# Reading a nanobody interface on a head decoration protein

A glutamine on one of the target's strands offered a binder two kinds of hydrogen-bonding partner, its backbone and its side-chain amide. The target was a head decoration protein from Xanthomonadaceae, possibly a single domain of it, and the binder was a nanobody.

Target sequence: MKSTPITATAFKTGNSPFLRGGSATFSNLSASAATLQGSDTEAGTYTTLATLPATSQTEVQNLPQWIKLSAAGTVYALAG

Starting nanobody: QVQLQESGGGLVQAGGSLRLSCTVSGRLSRTSQLGWFRQAAGKGREFVAAMMVLLEYAYHTDSVKGRFTISKDSAKNTMYLQMNSLKPEDTAVYYCAHKVGGSLRGNPDGSKNWGQGTQVTVSS

Co-folded model of the target and the binder:
Amino acid sequence: MKSTPITATAFKTGNSPFLRGGSATFSNLSASAATLQGSDTEAGTYTTLATLPATSQTEVQNLPQWIKLSAAGTVYALAG
Amino acid sequence: QVQLQESGGGLVQAGGSLRLSCTVSGRLSRTSQLGWFRQAAGKGREFVAAMMVLLEYAYHTDSVKGRFTISKDSAKNTMYLQMNSLKPEDTAVYYCAHKVGGSLRGNPDGSKNWGQGTQVTVSS
Repeated sequence: MKSTPITATAFKTGNSPFLRGGSATFSNLSASAATLQGSDTEAGTYTTLATLPATSQTEVQNLPQWIKLSAAGTVYALAG
Repeated sequence: QVQLQESGGGLVQAGGSLRLSCTVSGRLSRTSQLGWFRQAAGKGREFVAAMMVLLEYAYHTDSVKGRFTISKDSAKNTMYLQMNSLKPEDTAVYYCAHKVGGSLRGNPDGSKNWGQGTQVTVSS
């Protein structure tokens, strides 16, 4: 299955076929929860879009143009 | 609302191998996880292994890591547990389990769907 890794470095959602539709399923492979953040601009203020529980898959809609994790983690996005 | 049916249990000598099957009826969610728990006589049901259906990522309890492998055949709607290097301590009723959205790791609770179980007996 093809997927896009999501890291603490901002990622433009339009650059991925799995994210450009504005929704995706985020798989957190870590034993710790992760926080997905988003912004309409690369250098803007990032706000929380979702908490991704440990070892879980979470559907998130209405993704902004830029997303990242609040801290390093093991998260992958698949098209929603 | 999914239904789970286990098969493949039996009697096997220590050091042997056995493959369990779990056939899934009904529709899985994109966030479904499927897995296996086991229950030894007189004990609680404990987590063995599971996988995220969409990503096909597998995870195991420490005591079976390296010996048990979970896999899925999407065309047959069937999940497998390949059990190698079996020990008498693996003797238990094995249950297939399903959950939407979250991890199967942890104690049994009402958020999980269960099959009927299949007995695995490992003789010394």

Every structure and binding effect here was predicted by computer, not measured. Residues are numbered sequentially along each chain, without an antibody numbering scheme.

That glutamine, Gln57, followed Thr55 and Ser56 on its strand, and the site also included the target's Leu29 and Leu78. Each mutant was made from, and compared with, the best design so far, called the template. All edits were in the binder.

## S103H

Ser103 in CDR3 lay against the target's Thr55, their backbones hydrogen-bonded. The S103H mutant was predicted to bind far less avidly than the template. No reliable complex emerged, perhaps because a ring was too bulky so near the strand.

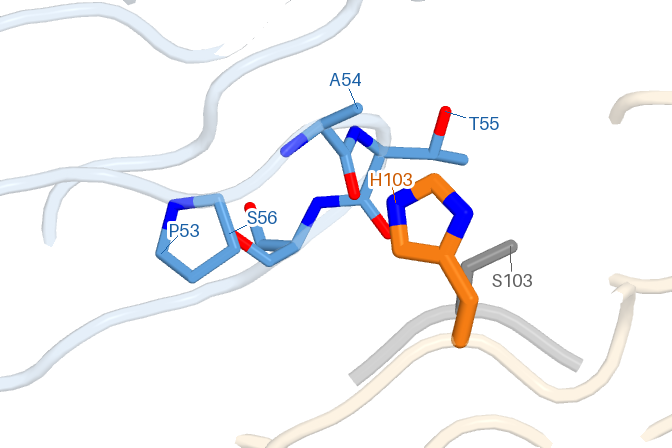
S103H overlaid on the template's pose near target Ala54, Thr55 and Ser56, with the old side chain gray, the new one orange and the target blue. Each close-up shows one of several predicted models, with close polar atoms joined by dashes; the description keeps to bonds found in a majority of the models.

## M52L

Met52 in CDR2 touched the target's Leu29, Thr55, Ser56 and Gln57. Placed in the template, M52L shifted predicted binding unfavorably. The binder's placement became uncertain. Leucine is also hydrophobic, but its branched shape may have fitted less well than flexible methionine.

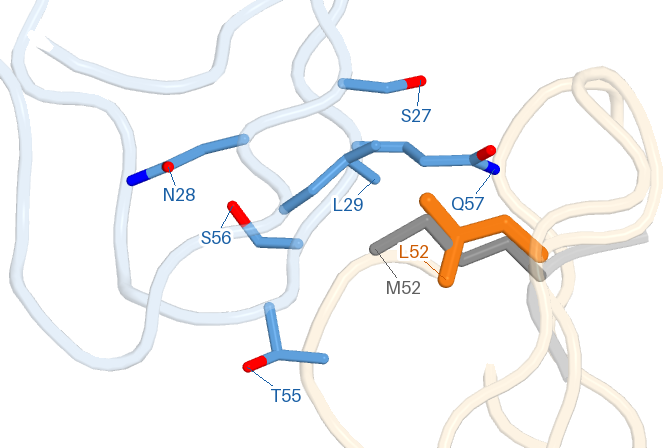
M52L beside target Leu29, Thr55, Ser56 and Gln57.

## S32D+L54V

Ser32 in CDR1 grazed the target's Gln57, while Leu54 in CDR2 rested on its Leu78. Under S32D+L54V, the modelled interface became much weaker. With no dependable structure, the added charge and the shortened side chain both remained suspects.

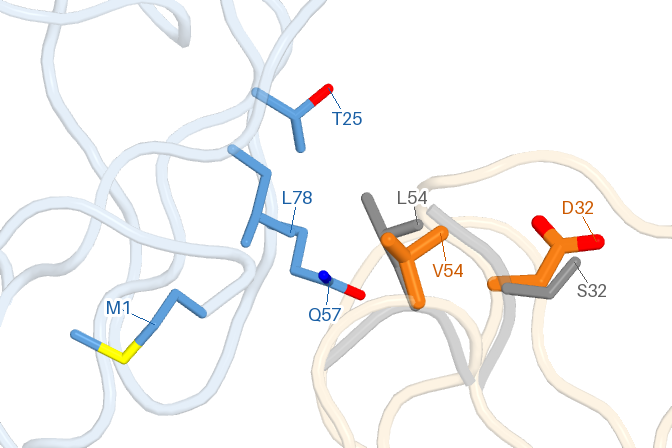
S32D+L54V with target Thr25, Gln57 and Leu78.

## M52N

This edit put a short amide where Met52 had bridged the target's Leu29 and Thr55 strand. M52N strongly disfavored computed binding. The complex was left undefined, and asparagine probably lacked the necessary reach and nonpolar surface.

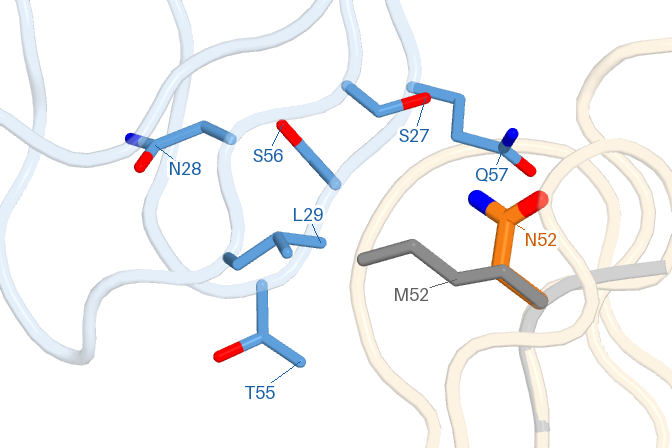
M52N overlaid on the template's pose near target Leu29, Thr55 and Gln57.

## Y57A+S103L

Tyr57 in CDR2 covered the target's Leu29, and Ser103 adjoined its Thr55. Predicted affinity fell sharply with Y57A+S103L. No trustworthy pose remained. Losing the ring or crowding the strand could each have been responsible.

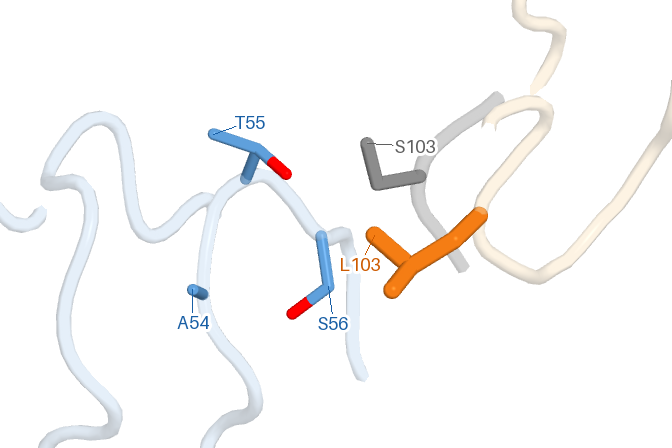
S103L, from Y57A+S103L, beside target Ala54, Thr55 and Ser56.

## M52H

Here a ring replaced Met52, which had lain across the target's Leu29 and Thr55 to Gln57. The M52H mutant was expected to bind far less avidly than the template. It found no convincing placement, suggesting that a rigid, polar ring could not follow the surface as methionine did.

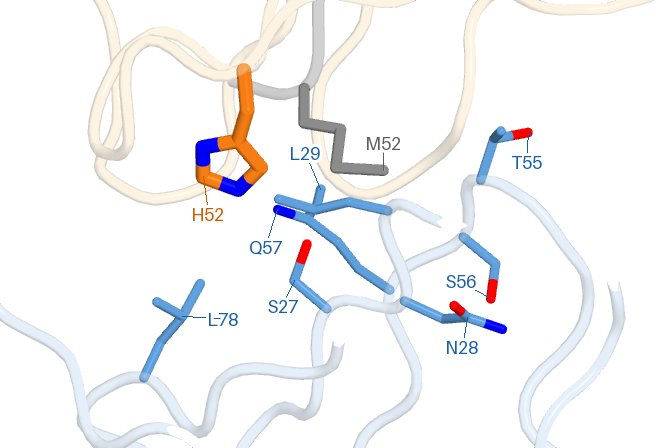
M52H near target Leu29, Thr55, Ser56 and Gln57.

## L54P+Y59G

In CDR2, Leu54 contacted the target's Leu78 and Tyr59 its Thr55. L54P+Y59G shifted predicted binding steeply downward. The pose was unresolved. Proline restricts a backbone and glycine loosens it, so the loop may have changed shape as well as losing packing.

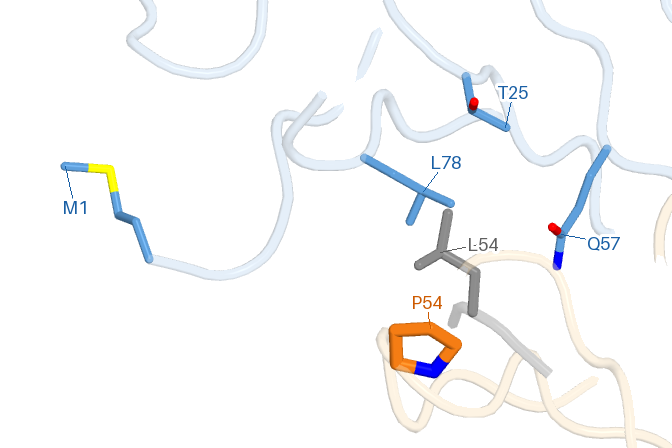
L54P, from L54P+Y59G, near target Thr25, Gln57 and Leu78.

## Y57V

The binder's Tyr57 lay on the target's Leu29. Under Y57V alone, the modelled interface weakened greatly. No credible complex formed. Hydrophobicity was apparently not enough, and valine probably lacked the reach and flat face of a ring.

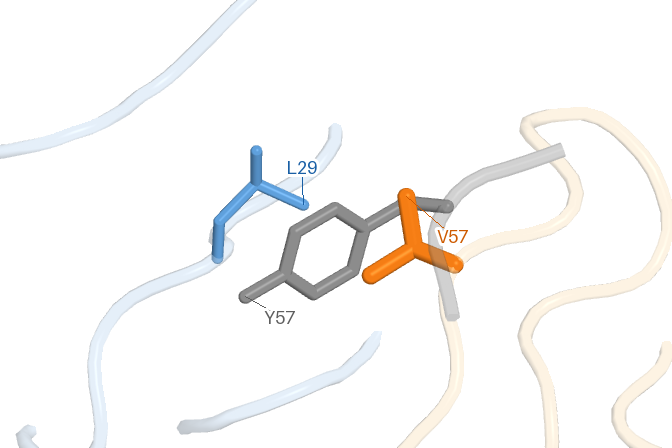
Y57V beside target Leu29.

## Y57G+G101R

Tyr57 met the target's Leu29, and Gly101 in CDR3 made a backbone hydrogen bond with its Gln57. Y57G+G101R heavily disfavored predicted binding. The binder had no settled position. Given Y57V, losing the ring might have sufficed, leaving arginine's effect unknown.

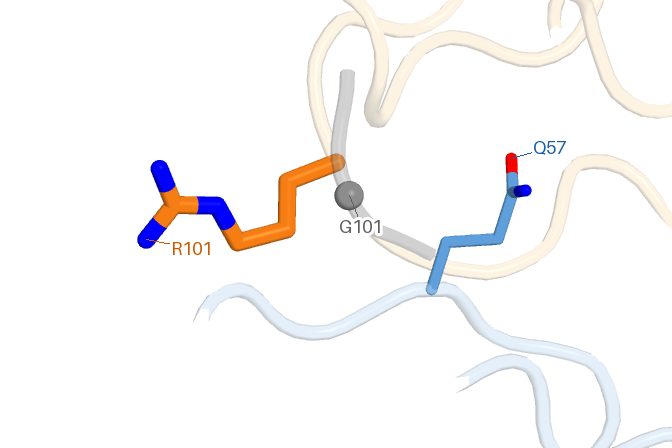
G101R, from Y57G+G101R, overlaid on the template's pose beside target Gln57.

## T31F

Thr31 in CDR1 leaned on the target's Gln57 and Glu59. Predicted affinity rose with T31F, and this mutant became the template.

Phe31 packed against the target's Thr25 and Leu78, and its backbone hydrogen-bonded to Gln57. The binder's Tyr57 gained a hydrogen bond to the Leu29 backbone, while Leu55 lost its packing there. In CDR3, Gly102 took over from Gly101 in pairing with Gln57, and Ser103 exchanged its backbone pairing for a side-chain bond to the Thr55 backbone. The ring probably helped by covering nonpolar surface, though the wider rearrangement may also have contributed.

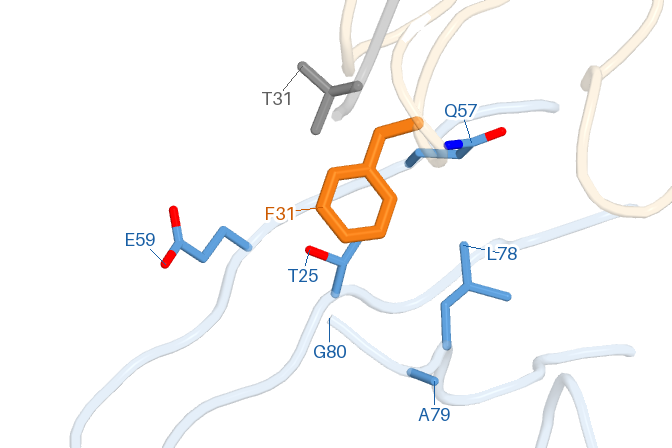
T31F among target Thr25, Gln57, Glu59 and Leu78.

## M52V+G101R

Met52 still spanned the target's Leu29 and Thr55 strand, while Gly101 now only brushed Gln57. The M52V+G101R mutant was predicted to bind far less avidly than the template. Its pose was unreliable. Shortening Met52 was a plausible cause, but arginine could not be cleared.

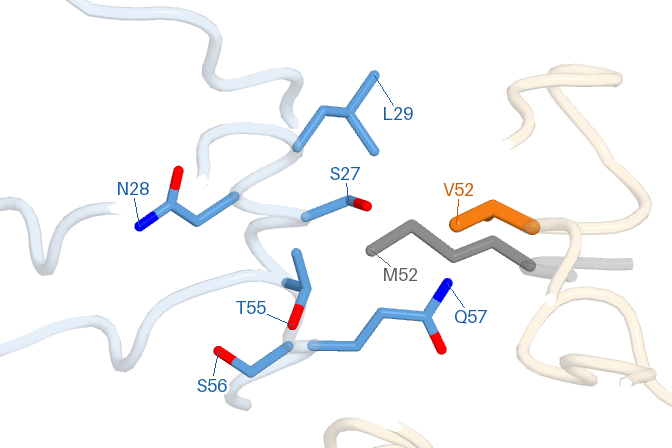
M52V, from M52V+G101R, near target Leu29, Thr55 and Gln57.

## Y59G+G102L

Tyr59 rested on the target's Thr55, and Gly102 paired with the backbone of its Gln57. In the template, Y59G+G102L moved computed binding sharply for the worse. No clear arrangement emerged. Lost aromatic packing, new bulk beside the strand, or both could have explained it.

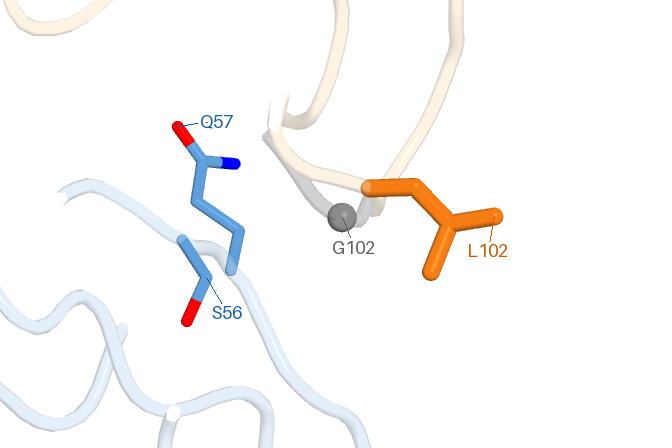
G102L, from Y59G+G102L, overlaid on the template's pose near target Ser56 and Gln57.

## L54R+Y59E

Leu54 and Tyr59 packed against the target's Leu78 and Thr55, respectively. Under L54R+Y59E, the predicted interface became far weaker. The complex could not be placed with confidence. Both edits put charge on uncharged contacts, where shedding water would likely have been costly.

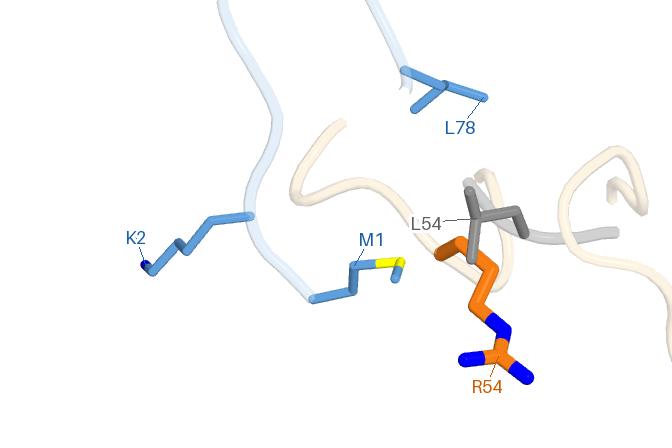
L54R, from L54R+Y59E, near target Met1, Lys2 and Leu78.

## Y57H+S103T

Tyr57 packed on the target's Leu29 and hydrogen-bonded to its backbone. Ser103 bonded to the target's Thr55, through that residue's backbone and side chain, and touched Ser56. Y57H+S103T favored predicted binding, and both edits were carried forward.

His57 and Thr103 kept all these contacts, while the binder's Leu54 reached the target's Lys2 and its Leu55 reached Tyr76. Preserving a hydrogen-bonding ring and a small hydroxyl side chain probably allowed a closer fit, though neither edit could be credited alone.

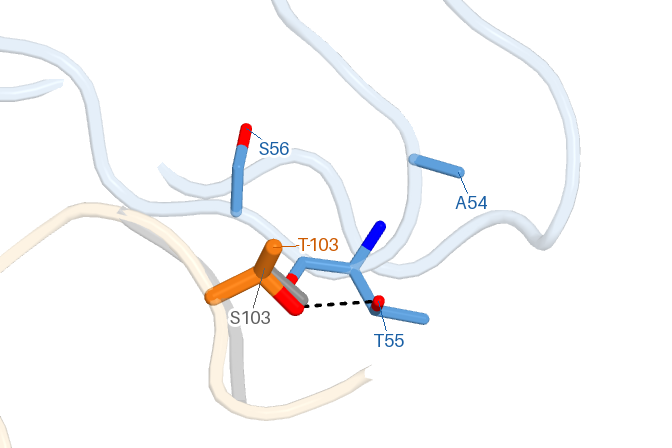
S103T, from Y57H+S103T, beside target Ala54, Thr55 and Ser56.

## R30M+G102N

Arg30 in CDR1 hydrogen-bonded to the backbone of the target's Ala79 and lay against Gly80, while Gly102 paired with Gln57. Computed affinity dropped steeply with R30M+G102N.

Met30, unable to donate arginine's bond, only skimmed the target's Gln57 and Ala79, and Asn102 grazed Thr55 and Ser56. Gly101 resumed the pairing with Gln57, and Thr103 lost its bond to the Thr55 backbone. New packing by Phe31 and Thr103 apparently did not offset the lost anchor and shifted loop.

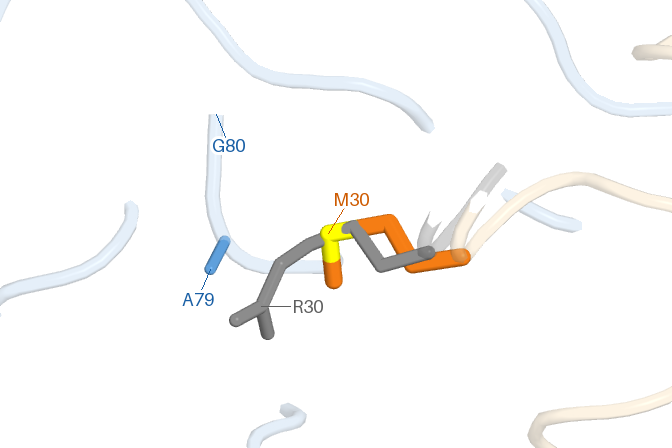
R30M, from R30M+G102N, beside target Ala79 and Gly80.

## F31T+L54Y

Phe31 contacted the target's Thr25, Leu78 and Gln57, and Leu54 touched its Lys2 and Leu78. The F31T+L54Y mutant was expected to bind more avidly than the template, and replaced it.

The restored Thr31 packed only on Thr25, while Tyr54 lay against Lys2 and Leu78. The binder's Gln33 gained a hydrogen bond to Gln57, and its Leu55 left Tyr76. One reading was that a ring near Leu78 could come from either CDR1 or CDR2, but the edits were not tested separately.

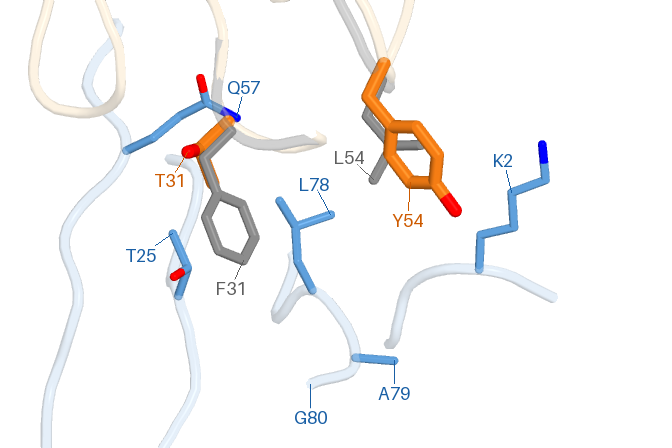
F31T+L54Y among target Lys2, Thr25, Gln57 and Leu78.

## T31E+L55S

Thr31 rested on the target's Thr25, while Leu55 in CDR2 made only glancing contacts, including Leu29 and Leu78. T31E+L55S shifted predicted binding very unfavorably.

Glu31 hydrogen-bonded to the target's Thr25 and, by its backbone, to Gln57, but sat near the like-charged Glu59. Ser55 touched the target's Met1. The binder's Gln33 lost its bond to Gln57, and Arg105 lost one to Thr55. Repulsion and these losses may have outweighed the gains, though serine's share was unknown.

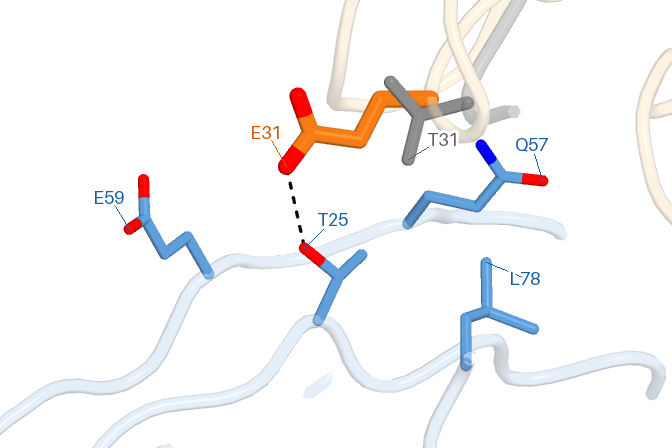
T31E, from T31E+L55S, near target Thr25, Gln57 and Glu59.

## S32G+Y54R

Ser32 lightly touched the target's Gln57, and Tyr54 covered its Lys2 and Leu78. Under S32G+Y54R, the computed interface weakened greatly. No dependable pose was found. Arginine may have been repelled by Lys2, or glycine may have loosened CDR1.

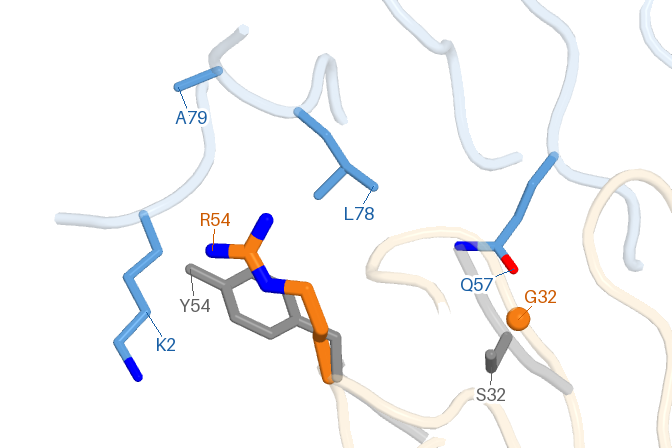
S32G+Y54R overlaid on the template's pose near target Lys2, Gln57 and Leu78.

## S32R+M52H

Ser32 sat at the edge of the target's Gln57, and Met52 stretched from its Leu29 to the Thr55 strand. S32R+M52H strongly disfavored predicted binding. The complex was again uncertain. M52H alone had done similar harm earlier, so little could be inferred about arginine.

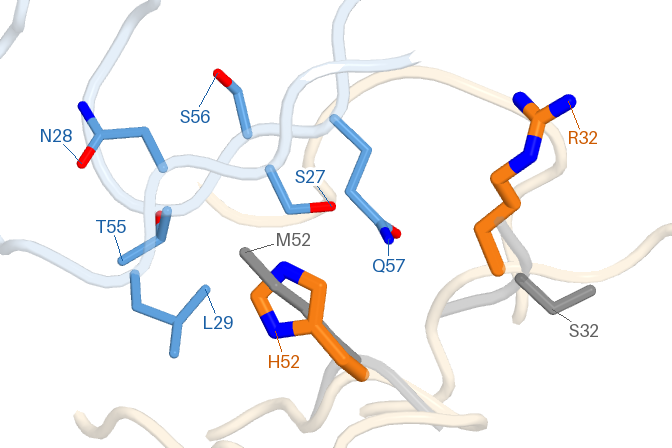
S32R+M52H overlaid on the template's pose near target Leu29, Thr55 and Gln57.

## What the target wanted

The best design was the F31T+L54Y mutant, which differed from the start by L54Y+Y57H+S103T. It had a confidently modelled interface and was predicted to bind far better than the starting nanobody.

Final nanobody: QVQLQESGGGLVQAGGSLRLSCTVSGRLSRTSQLGWFRQAAGKGREFVAAMMVYLEHAYHTDSVKGRFTISKDSAKNTMYLQMNSLKPEDTAVYYCAHKVGGTLRGNPDGSKNWGQGTQVTVSS

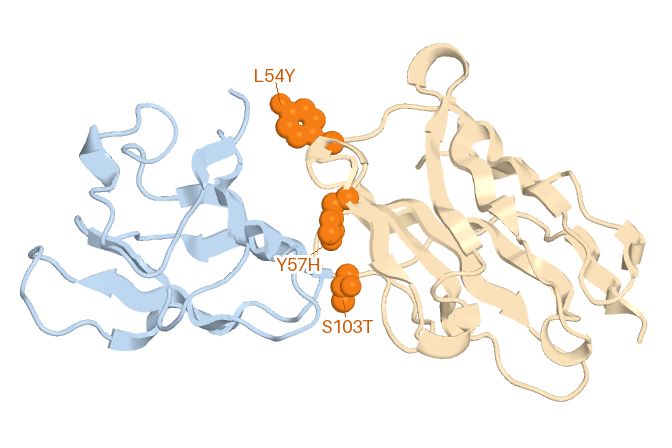
The final complex, with the target pale blue, the binder pale orange and the side chains that differ from the start as orange spheres.

The predictions favored a binder built around the target's strand from Thr55 to Gln57. The binder's Gln33, Gly102, Thr103 and Arg105 hydrogen-bonded to it, and Tyr59 packed on Thr55. Position 103 suited a small hydroxyl side chain, and position 52 suited long, flexible methionine, which no tested replacement matched.

Around that core, the predictions favored a hydrogen-bonding ring at binder position 57 against the target's Leu29, and an aromatic residue near its Leu78, finally Tyr54. Arg30 anchored the edge at the Ala79 backbone.

The clearest things to avoid were replacing Met52, shrinking position 57 to a small aliphatic residue and putting histidine at 103. On the weaker evidence of paired edits, the predictions also argued against removing Arg30 or Tyr59, enlarging Gly101 or Gly102, and placing like charges near the target's Lys2 or Glu59.